The surface we are looking at is a mixed one: a stretch of helix, the loop that follows it, and an exposed strand. It belongs to an antibiotic biosynthesis monooxygenase from Geodermatophilus obscurus, and a 74-residue helical minibinder covers it. Every structure and every effect on binding that I describe is a computed prediction, not a measurement.

Here is the target: MSFIQIVEMRSRDIEELEALYEKWERATEGTATLRRSILTRDRSDPHQVTVIAFFDSYEAAMQNSRLPETTALAEKAAALAEGPLAFRDLDVLDEHPGTTRVSP

And here is the starting binder: SLEEIKELEEQTRETLKEIKDKELKKEAEEIFEKAIKKKSKRIAEYMLAYVEAIRKGKQSYEKYKRIVLAMLAN

Folding the sequences together gives this model.
């Protein structure tokens, strides 16, 4: 069952966060179980940051969270955030492909 | 401030009393004893998030535990 992890935080240091995730990606090349990660900021509140991370399973997400590099990422992100990081762990129940009109 | 840290520590103690899982409670108490010595607002905030996640039955408690332990190792 596919799995999504949501990380929410407030931060004024979005450029530093981007650099931190880039460093993590390089450090975990070949060992990470992450399929996709999306870094966002709220359109109405640009210091509200949401990270959406995609995994093949809960076990894959737990394997990723145990990597020393991922713990270091979380600690450093915590230093750039106002208040604690918030986590949501989500089982994917269903997924629908988007429909885009394809003209002949 | 030291006053904010003491408030966070008191909330953590109250939350620990509400934890029913004896093994999780014991582990959190051991980590808390180390966390208090650091006198760090950031550590106290994450320690509270850790025990609150345990109390609410959220698996995120393991993520908070790892963050606290990483901070303590510095």

The binder uses its third and fourth helices. From the third, Arg42 hydrogen-bonds to the backbone of the target's Ala78 and Ala81, while Glu45, Tyr46 and Ala49 gather around the target's Pro84. Binder Tyr46 and Tyr64 both hydrogen-bond to the backbone of target Leu85. From the fourth helix, Ser60, Lys63, Tyr64 and Ile67 surround the target's Phe87, and farther along, Ala70 and Asn74 meet the target's Glu75. Each round makes one or more replacements in the best binder so far, which I call the working design.

Round one is K63H, and in terms of binding the target, it presumably makes the binder superior to the starting design. The lysine lies against the target's Phe87 and forms a salt bridge with its Asp89. Histidine keeps the Phe87 contact and hydrogen-bonds to both Asp89 and Gln5 of the target, although binder Ser60 loses its hold on Phe87. A compact ring with two polar nitrogens seems to suit this partly aromatic, partly polar spot. We carry His63 forward.

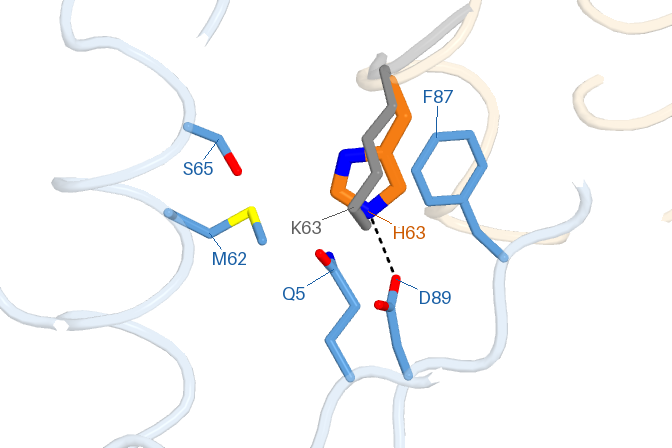
K63H among the target's Gln5, Phe87 and Asp89, with the old side chain in gray, the new one in orange and target residues in blue. Each close-up shows one of several predicted models, with close polar atoms joined by dashes; the text goes by what most predictions agree on, which may be fewer bonds.

Round two is H63V/A70Y, after which the predicted affinity is far lower. The model can no longer place the binder with confidence. Valine cannot make the histidine's hydrogen bonds, and tyrosine adds a large ring where a methyl group meets the target's Glu75. Either could be responsible, and we keep neither.

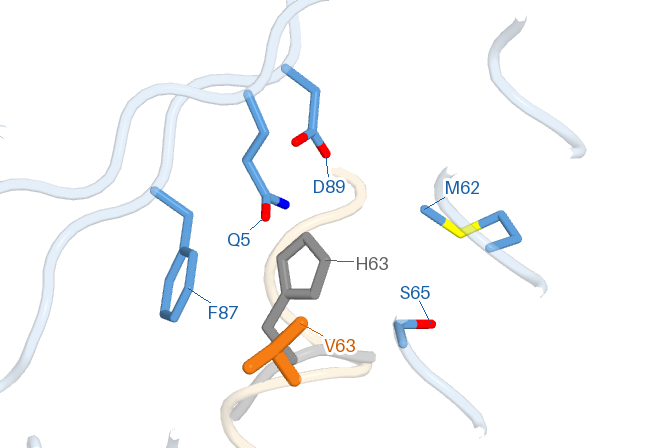
H63V, with the target's Gln5, Phe87 and Asp89.

For Q59D, in round three, computed binding is about steady. The binder's glutamine hydrogen-bonds to the target's Tyr58, whereas the shorter aspartate only grazes it. That bond apparently contributes little, and the working design keeps Gln59.

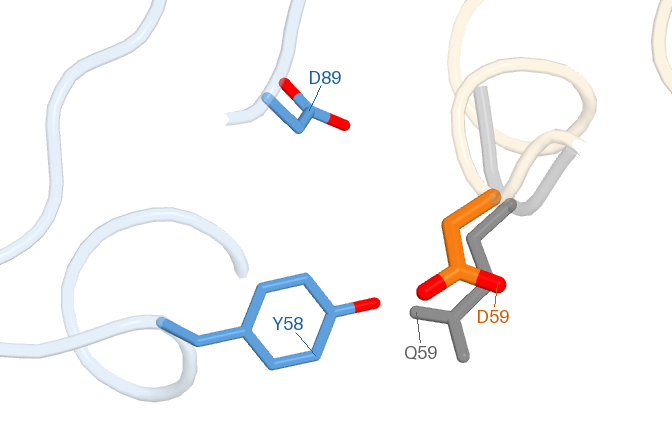
Q59D, with the target's Tyr58 and Asp89.

Round four brings Y64N, and the prediction is greatly weakened binding. Asparagine still touches the target's Phe87, but the hydrogen bond to the Leu85 backbone is gone, and binder Arg42 loses a contact with target Ala79. Presumably a short amide can neither fill the ring's space nor reach as far as its hydroxyl. Tyr64 stays.

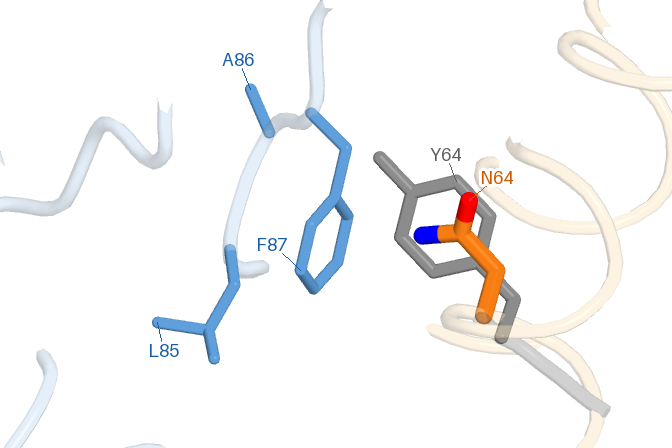
Y64N beside the target's Leu85, Ala86 and Phe87.

In round five, H63F/Y64E presumably leaves the binder far inferior to the working design. No reliable arrangement of the complex emerges. Phenylalanine offers nothing polar to the target's Gln5 and Asp89, and glutamate brings a charge to its greasy Leu85 and Phe87. Both are plausible costs that we cannot separate, and the pair is dropped.

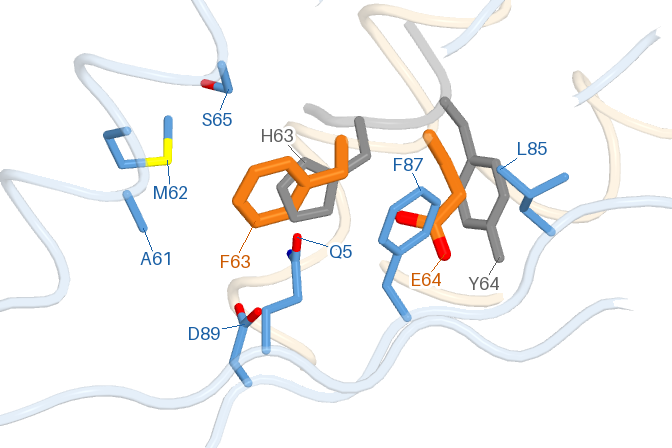
H63F/Y64E, with target residues including Gln5, Leu85, Phe87 and Asp89.

After M71Y, in round six, the expected affinity is much lower. The binder's methionine only brushes the target's Glu75 and Ala78, yet with tyrosine the binding position becomes uncertain. Those faint contacts do not explain so large a loss; perhaps a rigid ring cannot fit where a flexible chain does. We retain Met71.

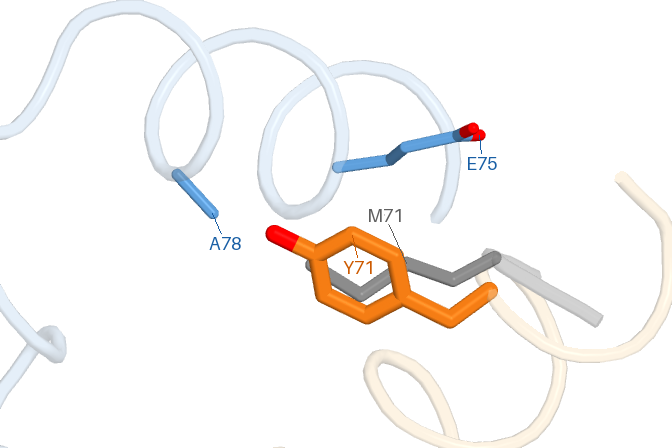
M71Y near the target's Glu75 and Ala78.

For K34E/R42K, round seven, modelled binding is higher. Position 34, on the binder's second helix, has no lasting contact with the target as either residue. In the working design, Arg42 hydrogen-bonds to the backbone of target Ala78 and touches Ala79; the lysine bonds to the backbone of Ala78 and Ala81. A positive charge generally suits the end of a helix, but with two replacements together, we cannot assign the gain to either. Both join the working design.

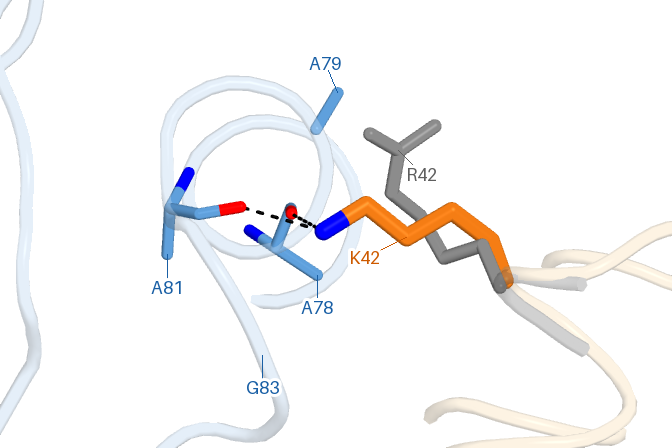
R42K, with the target's Ala78, Ala79, Ala81 and Gly83.

Round eight tries Q59D on this updated binder, and the predicted binding is essentially unchanged. The hydrogen bond to the target's Tyr58 again gives way to a glancing touch, which supports the idea that it is dispensable. The aspartate is not adopted.

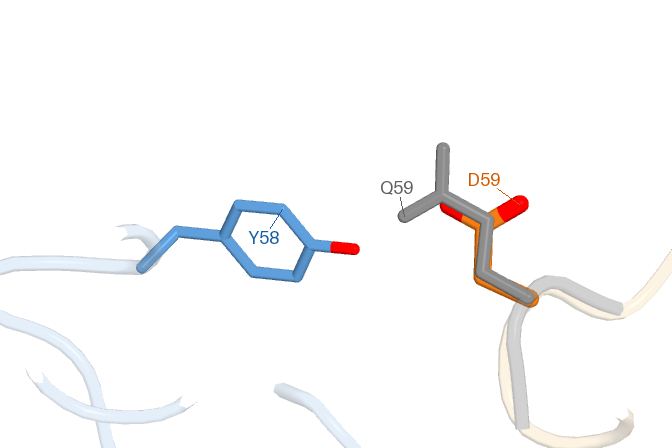
Q59D next to the target's Tyr58.

Round nine is E45K, which presumably makes the binder far inferior at binding the target. The glutamate just skims the target's Gly83 and Pro84, and the lysine actually lies more fully against Pro84, so the contacts do not account for the result. One possibility is that reversing the charge, a helical turn from the binder's own Lys41 and Lys42, unsettles this helix. Glu45 remains.

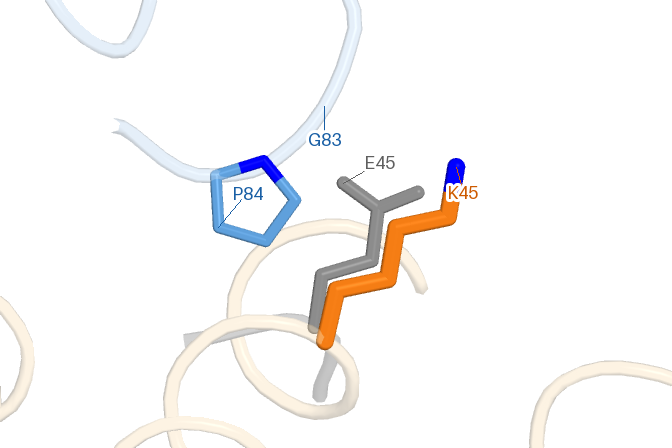
E45K beside the target's Gly83 and Pro84.

After I67V, in round ten, the computed affinity is lower. The binder's isoleucine spans the gap between Ala74 on the target's helix and Phe87 on its strand. Valine, one carbon smaller, loses Phe87 and makes only light contact with Ala74 and Ala78. It probably leaves this hydrophobic space underfilled, so we hold on to Ile67.

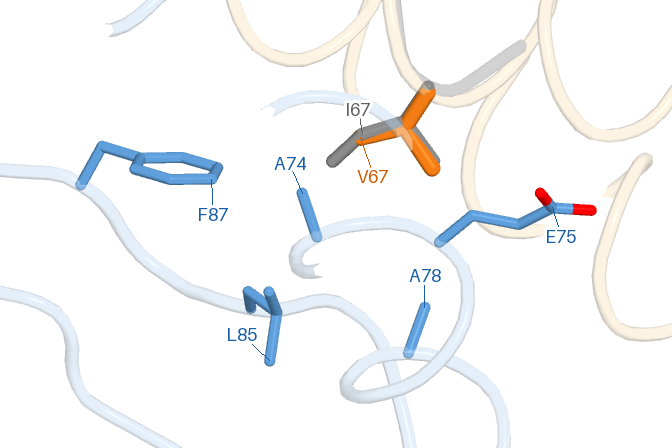
I67V among the target's Ala74, Ala78, Leu85 and Phe87.

For N74F, round eleven, binding is predicted to be lower. Asparagine, the binder's C-terminal residue, hydrogen-bonds to the target's Glu75. Phenylalanine cannot do that and finds no consistent contact of its own. It seems to trade a useful polar link for an exposed greasy ring, and we set it aside.

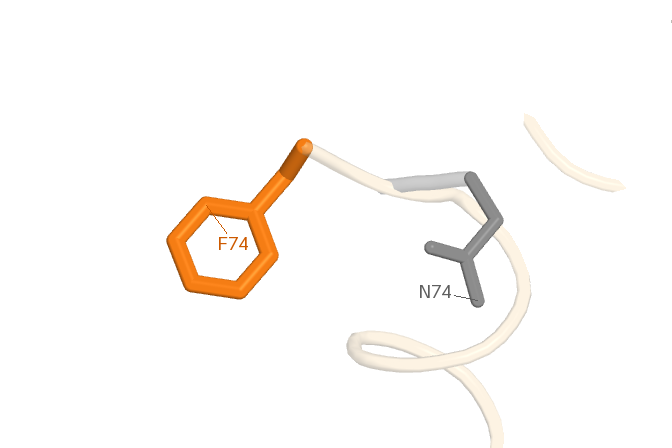
N74F, with the old binder laid onto the new pose and no target residue close enough to be drawn.

Round twelve is Y64F/A70I, and modelled binding is sharply weakened. Phenylalanine still rests against the target's Leu85 and Phe87 but lacks the hydroxyl for the backbone hydrogen bond. Isoleucine touches the target's Thr71 as well as Glu75. Elsewhere, binder His63 gains a contact with Asp89, while binder Arg66 and Ile67 part from the target's Ser65 and Ala74. The added bulk may be shifting the fourth helix, though this round cannot divide the blame. Neither replacement survives.

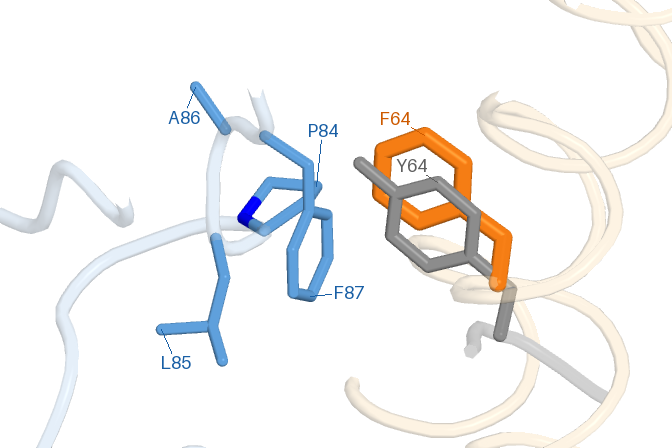
Y64F, with the target's Pro84, Leu85, Ala86 and Phe87.

In round thirteen, K42V presumably leaves the binder on par with the working design. Valine gives up the hydrogen bonds to the backbone of target Ala78 and Ala81 and makes no regular contact in their place. So those bonds appear to be optional, which is another reason not to credit them with the gain in round seven. We continue with Lys42.

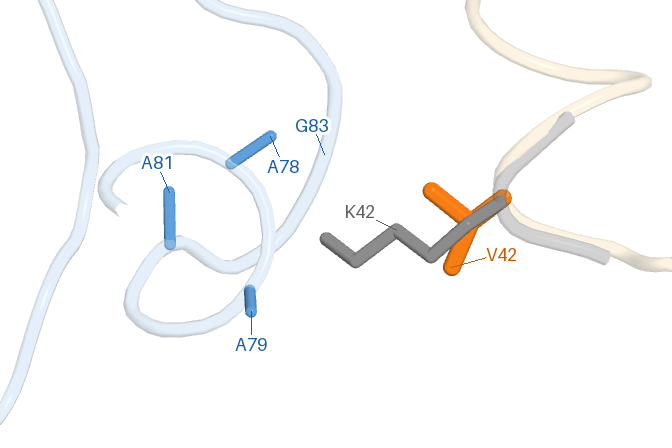
K42V, with the target's Ala78, Ala79, Ala81 and Gly83.

After S60T, in round fourteen, the predicted affinity is higher. The binder's serine hardly reaches the target's Phe87 and Asp89, while threonine sits against both. Its extra methyl group likely fills a small gap without sacrificing the hydroxyl's polar character. Thr60 goes into the working design.

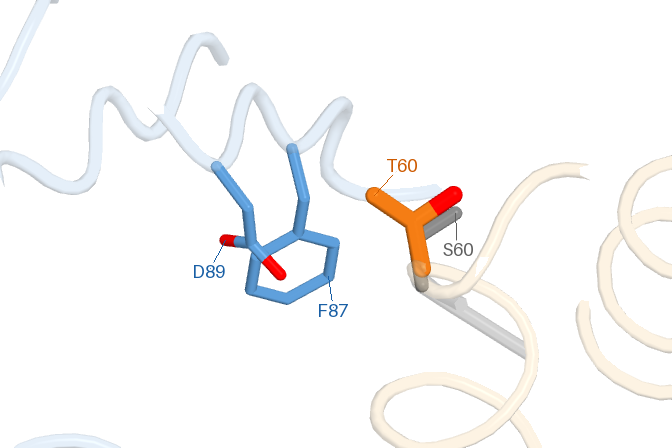
S60T beside the target's Phe87 and Asp89.

For Y46V/A70K, round fifteen, expected binding is far lower. The model settles on no trustworthy complex. Valine removes a ring that lies across the target's Ala78 and Pro84, along with a hydrogen bond to the Leu85 backbone. Lysine might complement the target's Glu75, but it needs much more room than alanine. We cannot tell which matters more, and both are discarded.

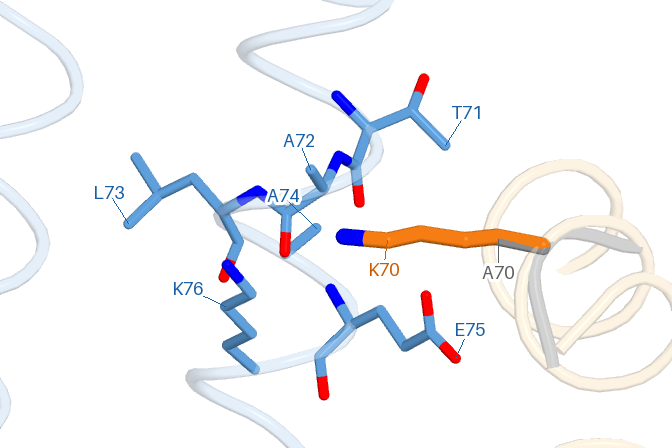
A70K, with the variant laid onto the earlier design's pose, near the target's Thr71, Ala74, Glu75 and Lys76.

Round sixteen is T15V, and computed binding is effectively unchanged. This position is on the binder's first helix, and neither side chain engages the target in any sustained way. The two are similar in shape, which probably makes the exchange easy to absorb. Thr15 is left in place.

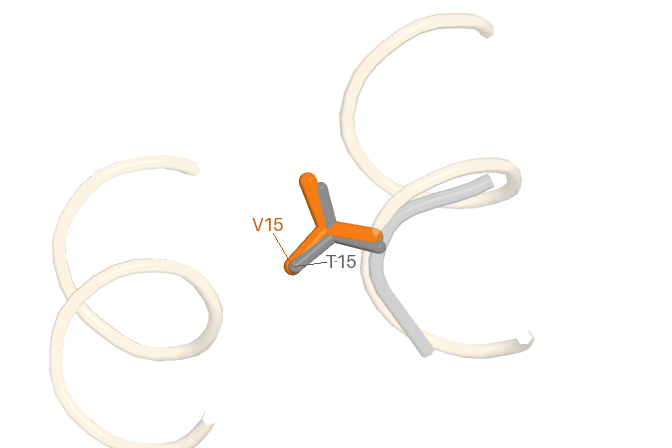
T15V, with no target residue near enough to be drawn.

In round seventeen, Q59E presumably gives binding on par with the working design. Glutamate has the reach of glutamine and preserves the hydrogen bond to the target's Tyr58. With or without that bond, and with or without a charge, this position seems to make little difference. We stay with Gln59.

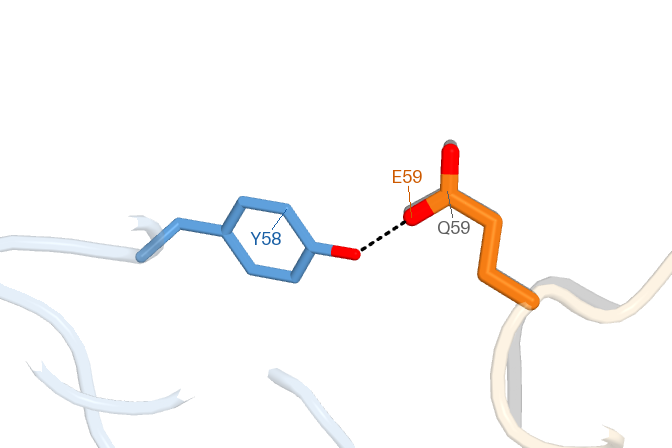
Q59E next to the target's Tyr58.

Round eighteen is Y64F on its own, after which the modelled affinity is lower. The ring still meets the target's Leu85 and Phe87, and binder Tyr46 even gains a contact with Leu85, but position 64 loses its backbone hydrogen bond. This isolates the hydroxyl and suggests that it matters. The larger loss in round twelve hints at an additional cost from A70I, although that binder also lacked Thr60. We keep the tyrosine.

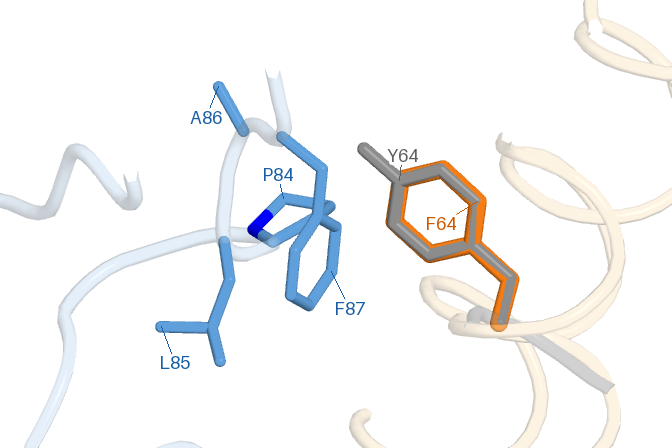
Y64F, shown with the target's Pro84, Leu85, Ala86 and Phe87.

The best design overall is therefore the one from round fourteen, carrying K34E/R42K/S60T/H63 substitutions, the last being K63H. It is predicted to bind far better than the starting binder, with a confidently modelled interface.

Here is its sequence: SLEEIKELEEQTRETLKEIKDKELKKEAEEIFEEAIKKKSKKIAEYMLAYVEAIRKGKQTYEHYKRIVLAMLAN

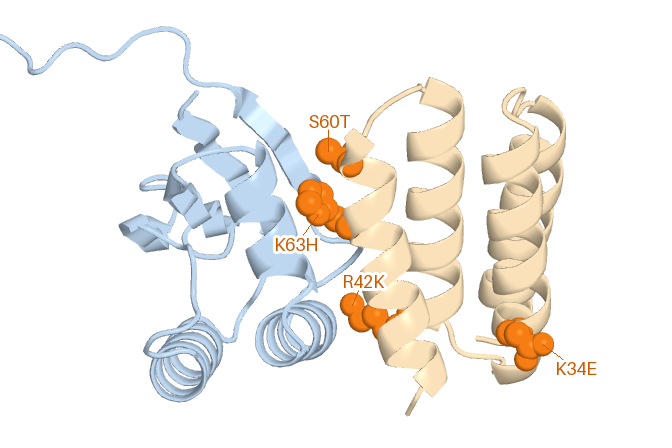
The whole final complex, with the target in pale blue, the binder in pale orange and the side chains that differ from the start as orange spheres.

So what does this target want? The predictions favor a close fit around its Phe87 and the neighboring strand. On the binder, that means threonine at 60 to reach Phe87 and Asp89, histidine at 63 to link Gln5 and Asp89, tyrosine at 64 to supply both a ring and a hydroxyl for the Leu85 backbone, and isoleucine at 67 to bridge Ala74 and Phe87. Binder Tyr46 and Ala49 cover the target's Pro84, with Tyr46 also bonding to Leu85, although neither is tested alone. At the binder's tail, the models prefer Asn74, a hydrogen-bond donor for the target's Glu75, to an aromatic ring.

The predictions argue against shrinking binder residue 67, removing the hydroxyl at 64, turning Glu45 into lysine, or putting tyrosine at 71. Alanine is the cautious choice at 70, since every larger residue there comes with a steep predicted loss, though always alongside another replacement. Binder positions 15, 42 and 59 tolerate the alternatives tried. What the predictions favor most consistently is well-fitted side chains, with hydrogen bonds in the right places, along the target's strand from Leu85 to Asp89.